# Reading a nanobody interface on an ACT domain

The surface covered by this binder takes in one face of a helix, the loop that follows it, and the neighboring β-strands. It belongs to an ACT domain-containing protein from unclassified Gemmatimonadota, and the binder is a nanobody of 118 residues. All structures and binding outcomes here are computed, not measured.

Target sequence: MKQARTVTVRLEEELLTLGRACGVLRRHNLPIRDFAVVSNGHPGTWKLSCVIEAEDAALKGLVLQINNVIGVRETTVTPSFLSEVS

Starting nanobody: EVQLVESGGGLVQPGGSLRLSCTASGMTFPIRSMGWYRQAPGNQRELAATIISNGRTYYADSVKGRFTISRDKNTVYLQMNSLKPEDTAVYYCHLSAYPDEYTLKEYWGQGTQVTVSS

The predicted pose of the binder on its target:
Amino acid sequence: MKQARTVTVRLEEELLTLGRACGVLRRHNLPIRDFAVVSNGHPGTWKLSCVIEAEDAALKGLVLQINNVIGVRETTVTPSFLSEVS
Amino acid sequence: EVQLVESGGGLVQPGGSLRLSCTASGMTFPIRSMGWYRQAPGNQRELAATIISNGRTYYADSVKGRFTISRDKNTVYLQMNSLKPEDTAVYYCHLSAYPDEYTLKEYWGQGTQVTVSS
Repeated sequence: MKQARTVTVRLEEELLTLGRACGVLRRHNLPIRDFAVVSNGHPGTWKLSCVIEAEDAALKGLVLQINNVIGVRETTVTPSFLSEVS
Repeated sequence: EVQLVESGGGLVQPGGSLRLSCTASGMTFPIRSMGWYRQAPGNQRELAATIISNGRTYYADSVKGRFTISRDKNTVYLQMNSLKPEDTAVYYCHLSAYPDEYTLKEYWGQGTQVTVSS
């Protein structure tokens, strides 16, 4: 069952790290909305957030690969109540 | 509770060596990586070296060839050779772990001062 979940990734403030994280997103090719990267609030890191619509197995595979990127510091996944479509 | 205890810092002359160690206690989650960040006065904290659970290592360009990271279970070591004044910083032990299948969580030590001065 596909569900929309918000994925939030805190990563080091380096373009190489951001590029590697985005490369994971590109290779998994899942539907993505509300993609944003912001730098305020926490010196030395960026906060990447997006809403991903996927089945549990596909999302788990994506998050596992994001968590393996050097420089990714923390990751959380929360349900998106606005996108329940099943 | 996960706690990280660093040791091995101190004052050393340029060209000298130091070995940092950090032991994690209270680990109840699989470890993804252990490593070291450093922060010089007036600067942001930066990654110096990290070792991943599969044994791969990663170094900042500024320390490559001079620093060597290694890990034995819940203890990580940083061998720092050919130290330069610009290596002066507080060195923080860093650990990341998987509390569940979606989450990556980081933990920090209190830091140990390394000073390279003649």

Numbering is sequential along each chain and follows no antibody scheme. On the target, the helix carries L59, K60, V63, N67 and N68, the loop I70 and V72, and the strands R10, E12 and R73 through V77. Each variant is built on, and compared with, the parent sequence, meaning the best design so far. Swaps always refer to the binder.

## 1. T103L and L104N

Our model suggests that T103L with L104N, both in CDR3, greatly hinders recognition of the target. In the parent, T103 only grazes the target, while L104 rests against target N67, V72, R73 and E74 and shares a backbone hydrogen bond with T75. The variant cannot be placed reliably. Polar asparagine may be a poor substitute for leucine's packing, though either swap could be responsible.

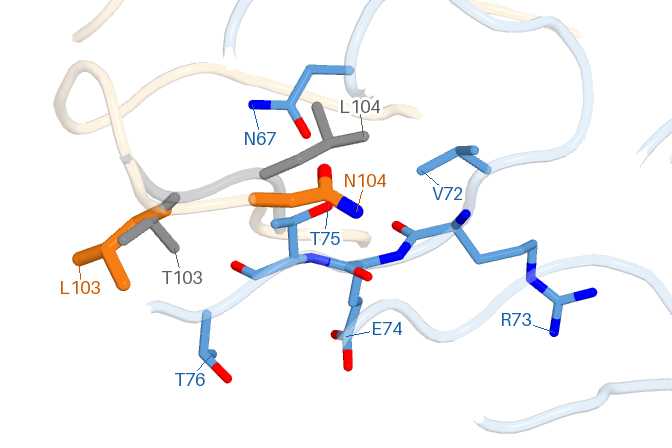
L104N and T103L laid onto the parent pose near target N67 and V72 through T76, with old side chains gray, new ones orange and target residues blue. The close-ups each come from a single predicted structure, whose polar contacts are dashed; the text counts only contacts that most of the models share.

## 2. R32Q, Y58L and Y102T

Next come R32Q, Y58L and Y102T. This binder is predicted to bind far more weakly than the parent sequence, with no dependable pose. Originally, R32 in CDR1 hydrogen-bonds to the target's N67 backbone, Y58 in CDR2 lies against I70, and Y102 in CDR3 covers L59, K60, V63 and V77. Removing both rings plausibly sacrifices hydrophobic contact.

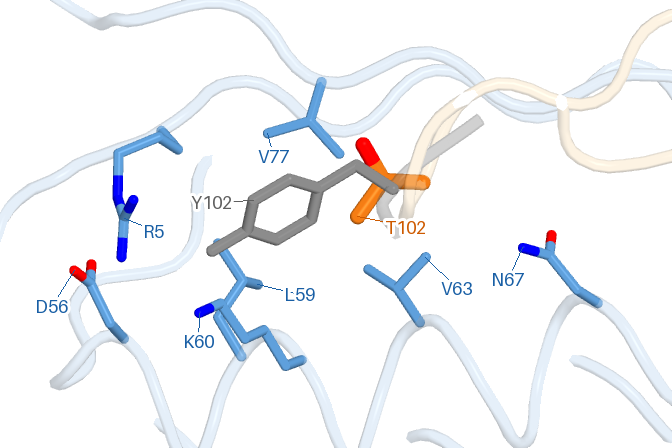
Y102T overlaid on the parent pose beside target L59, K60, V63 and V77.

## 3. T50V and L104Y

Engineered into the parent, T50V and L104Y sharply loosen predicted binding. T50, in CDR2, only brushes target I70, and valine keeps its shape while removing the hydroxyl. Tyrosine brings a ring to leucine's site between helix and strand. With no trustworthy pose, the contacts cannot tell us which swap matters.

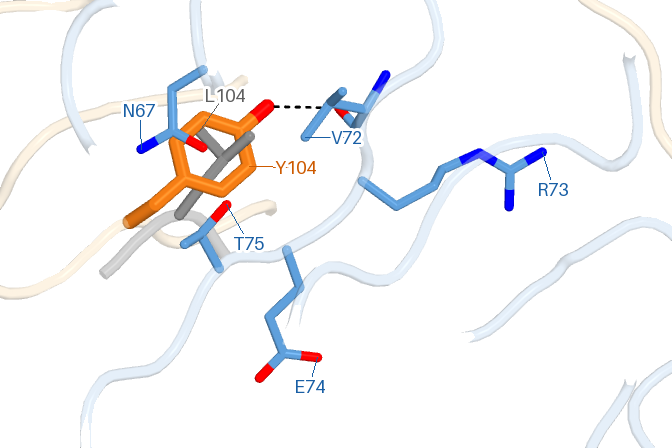
L104Y among target N67, V72, R73, E74 and T75.

## 4. Y102F and L104F

The Y102F and L104F swaps greatly reduce predicted affinity. One removes a hydroxyl from the ring against the target helix, and the other enlarges the side chain beside target V72 and R73. Both remain hydrophobic, yet the model finds no convincing complex, so the cause stays open.

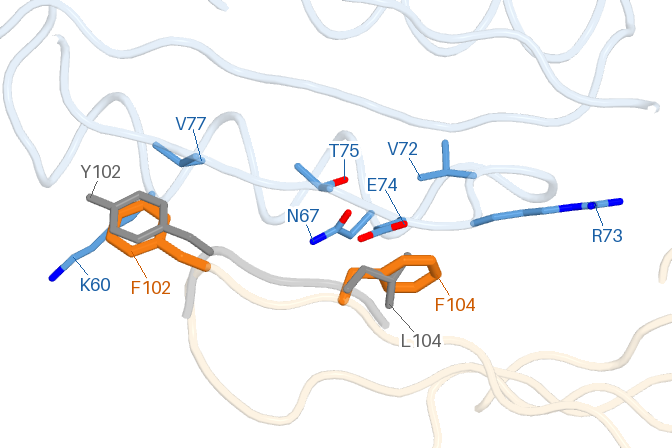
Y102F and L104F with target K60, N67, V72 through T75, and V77.

## 5. Y102R and E106D

Binding-wise, the Y102R and E106D variant is predicted to be badly impaired, and its pose is unresolved. The parent's E106, in CDR3, forms salt bridges with target R10 and R73, and shorter aspartate may struggle to reach both. Arginine at 102 meanwhile brings positive charge to a largely nonpolar patch beside target K60.

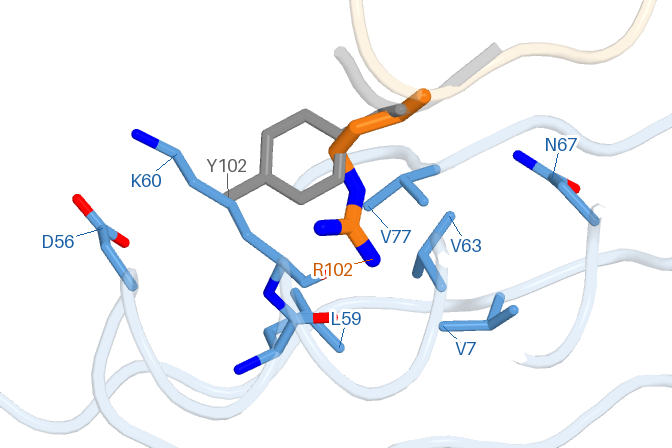
Y102R superimposed on the parent pose near target D56, L59, K60, V63 and V77.

## 6. R32H, Y102R and L104V

When R32H, Y102R and L104V are applied, predicted contact with the target weakens drastically, leaving no reliable pose. Histidine has less reach than the arginine that bonds to target N67, and valine offers less packing surface than leucine. Arginine at 102 is again suspect, but has not been tested alone.

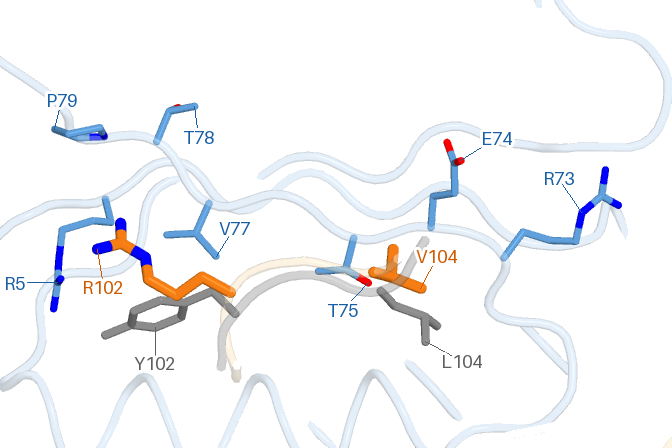
Y102R and L104V laid onto the parent pose, with target R5, R73, E74, T75 and V77.

## 7. I52L and Y102S

Our model suggests that I52L with Y102S severely hinders recognition, and it cannot settle on a pose. Leucine reshapes the CDR2 side chain touching target I70. Serine is the larger change, and probably leaves the patch around target L59, V63 and V77 uncovered.

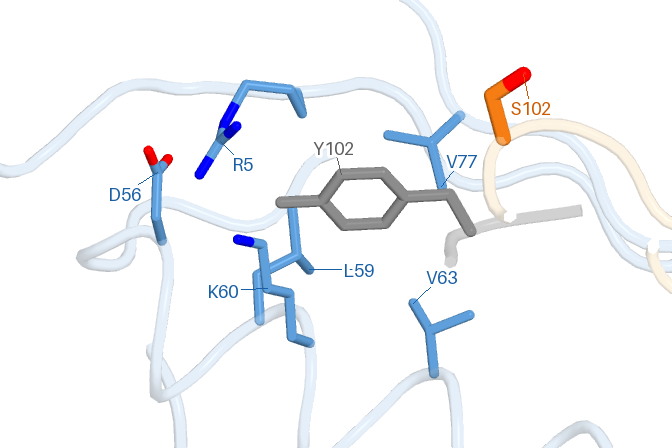
Y102S overlaid on the parent pose, facing target L59, K60, V63 and V77.

## 8. P99L, Y102F and K105R

Now consider P99L, Y102F and K105R, all in CDR3. This binder is predicted to bind more strongly than the parent, and replaces it. F102 covers target L59, K60, V63 and V77 just as tyrosine does, so the hydroxyl appears dispensable. Position 99 makes no lasting contact before or after, and 105 still only skims R73 and E74.

Binder E106 gains a backbone hydrogen bond to target E74, perhaps through a small loop adjustment, but no single swap can claim the credit. In hindsight, L104F looks the likelier problem in variant 4.

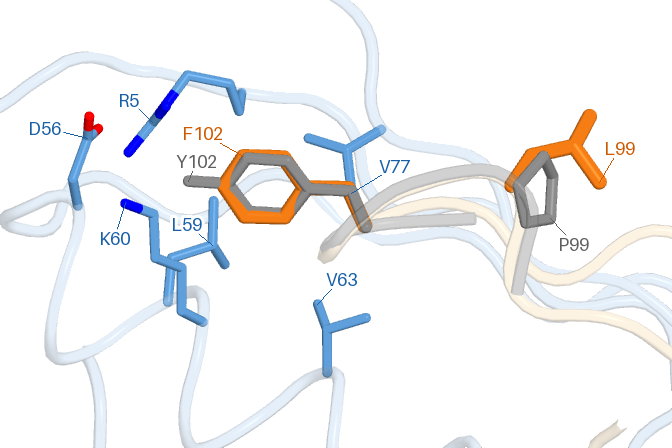
Y102F and P99L with target L59, K60, V63 and V77.

## 9. I52F and S96R

Engineered into the new parent, I52F and S96R tighten predicted binding, and both carry forward. F52 maintains the contact with target I70. At the base of CDR3, S96 scarcely reaches target R73, whereas R96 lies against it and hydrogen-bonds to the backbone of N67 and V72. A long hydrogen-bond donor plausibly suits the carbonyls exposed where the helix ends.

Elsewhere, binder R32 shifts its hydrogen bond from target N67 to N68, L104 stops packing against E74, and E101 approaches the similarly charged D56.

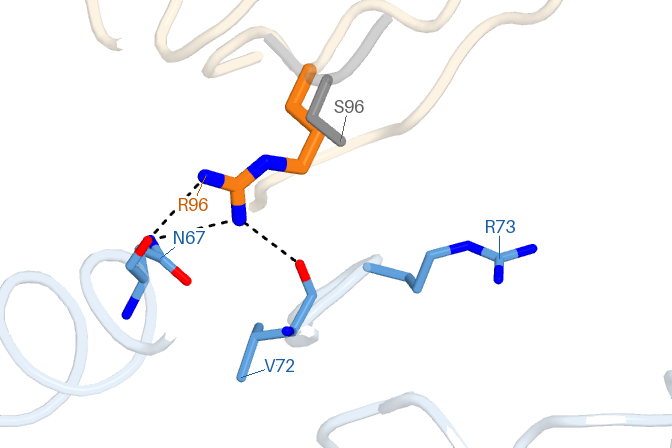
S96R beside target N67, V72 and R73.

## 10. Y58I and E106N

The Y58I and E106N swaps greatly reduce predicted affinity, and no credible pose emerges. Neutral asparagine cannot reproduce glutamate's salt bridges with target R10 and R73, which is a likely cost. Isoleucine also removes the ring lying on target I70.

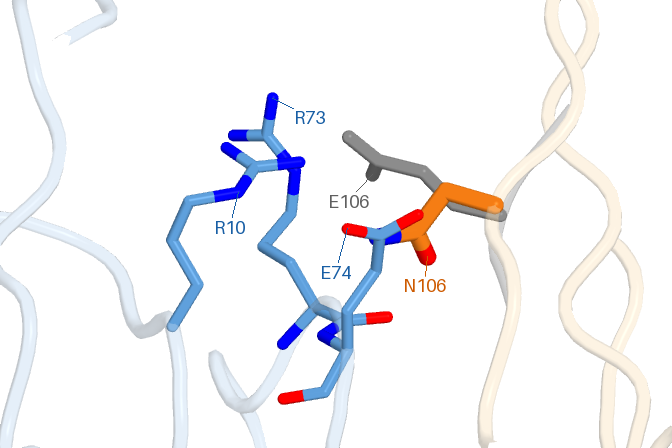
E106N superimposed on the parent pose near target R10, R73 and E74.

## 11. F52K and L104Y

Binding-wise, the F52K and L104Y variant is predicted to be heavily impaired. Lysine puts a charge where phenylalanine meets the hydrophobic target I70, a plausible mismatch. Tyrosine replaces a leucine that touches target N67 and bonds through its backbone to T75. Without a dependable pose, we cannot judge its share.

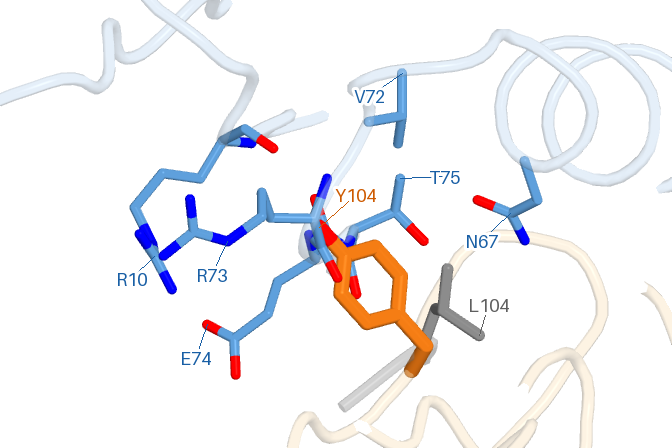
L104Y laid onto the parent pose, with target N67 and V72 through T75.

## 12. R32N and D100G

When R32N and D100G are applied, contact with the target is expected to strengthen, and this becomes the parent. N32 keeps arginine's hydrogen bond to target N68, so that bond needs no positive charge. Neither D100 nor G100 contacts the target consistently. The contacts do not explain the gain, though glycine may ease the CDR3 conformation.

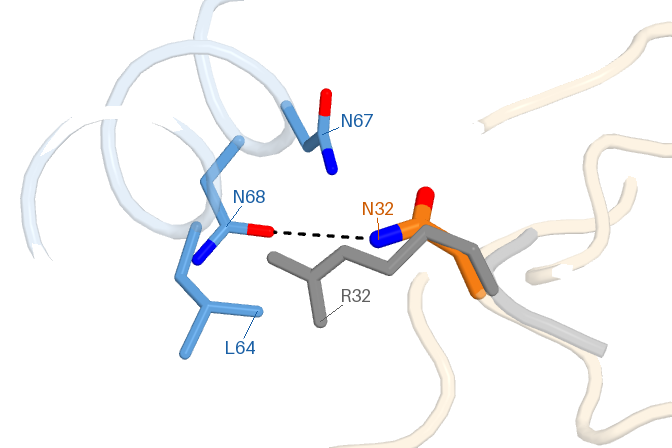
R32N near target L64, N67 and N68.

## 13. R96K, T103I and L104Y

Our model suggests that R96K, T103I and L104Y together enhance recognition, and all three carry forward. K96 retains the hydrogen bonds to the backbone of target N67 and V72, while trading contact with R73 for packing and further hydrogen bonding at N67. Y104 keeps its backbone pairing with target T75 and extends its packing from N67 to V63, L64 and T75. I103, like threonine, hardly touches the target.

The wider coverage of the helix may help offset the loss of binder E101's packing and salt bridge with target K60. Recall that L104Y also appears in variants 3 and 11, so its value probably depends on the residues around it.

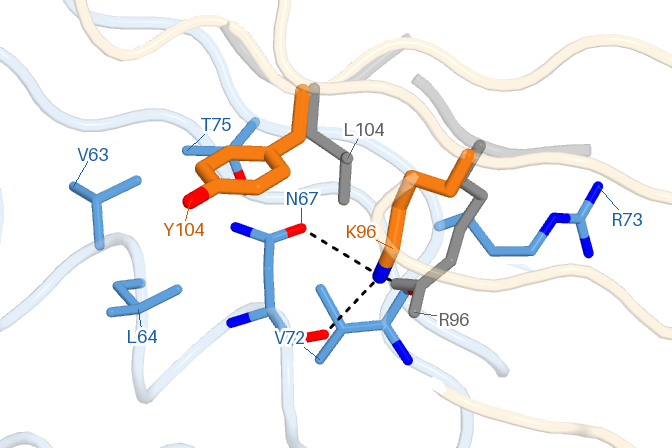
L104Y and R96K with target V63, L64, N67, V72, R73 and T75.

## 14. F29Y, F52T and R105P

Next we evaluate F29Y, F52T and R105P. This binder is predicted to bind far more weakly than the parent. Position 29, in CDR1, has no stable target contact either way. F52 lies against target N68 and I70, but T52 only grazes I70, which binder T50 now packs against. Binder F102 shifts from target D56 toward V63.

P105 loses arginine's faint contact with target E74, and neighboring Y104 loses both its packing and its backbone hydrogen bond with T75. Proline may distort this strand-like pairing, although its effect is not isolated.

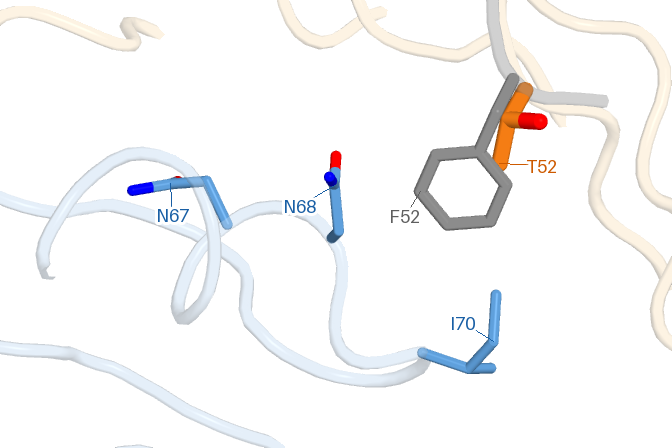
F52T beside target N67, N68 and I70.

## 15. F52L, Y104E and R105H

Engineered into the parent, F52L, Y104E and R105H greatly loosen predicted binding and leave the pose uncertain. Glutamate puts a charge where tyrosine covers target V63 and L64, which is probably costly. Leucine also offers less surface to target N68 and I70, while histidine alters a position with only marginal contact.

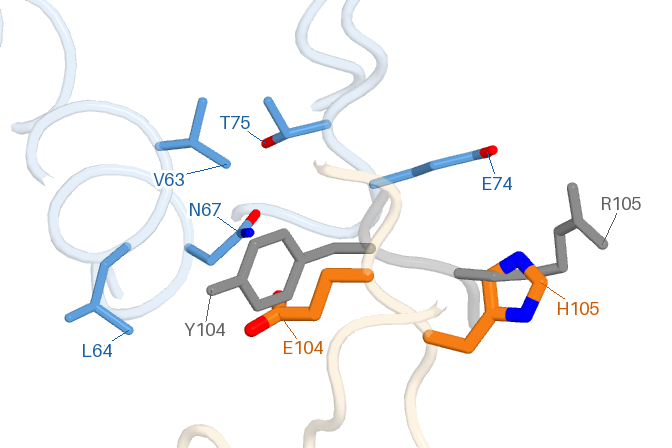
Y104E and R105H with target V63, L64, N67, E74 and T75.

## 16. R105T and E106D

The R105T and E106D swaps greatly reduce predicted affinity. T105, like arginine, only skims the target strand. D106 still pairs with target R73, but loses the R10 salt bridge along with the packing and backbone hydrogen bond at E74, whose like charge remains close. Reach therefore seems to matter as well as charge. Elsewhere, binder N32 lets go of target N68, F102 of D56, and Y104 of L64.

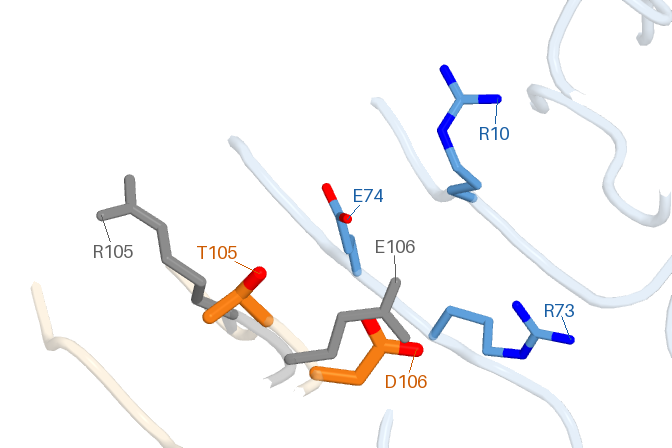
E106D and R105T near target R10, R73 and E74.

## What this target wants from a binder

The best design is variant 13, predicted to bind far better than the starting nanobody and with a confidently modelled interface. It carries R32N, I52F, S96K, P99L, D100G, Y102F, T103I, L104Y and K105R.

Final sequence: EVQLVESGGGLVQPGGSLRLSCTASGMTFPINSMGWYRQAPGNQRELAATIFSNGRTYYADSVKGRFTISRDKNTVYLQMNSLKPEDTAVYYCHLKAYLGEFIYREYWGQGTQVTVSS

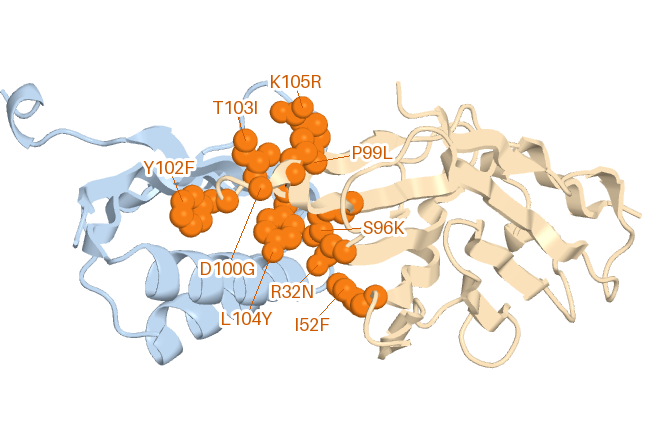
The final complex, with the target pale blue, the binder pale orange and side chains that differ from the start as orange spheres.

The predictions favor a CDR3 that spans the target's helix and strand. Binder position 102 suits an aromatic ring over target L59, K60 and V77. Position 104 suits leucine or, alongside K96 and I103, tyrosine, with its backbone paired to target T75. Position 96 favors a long donor, lysine or arginine, for the backbone of target N67 and V72. Position 106 favors glutamate, which reaches both target R10 and R73.

Around this core, the preferred design sets binder F52 and Y58 against target I70 and offers hydrogen bonds from N32 and R56 to target N68. In the framework, Y37 meets target E12 and W108 rests on R73, though neither is varied here.

The predictions argue against small or charged residues at 52 and 102, asparagine or glutamate at 104, proline at 105, and a shorter or neutral side chain at 106. Every variant combines swaps, so these preferences are inferences, and a swap that fares poorly in one setting can still belong to a better design in another.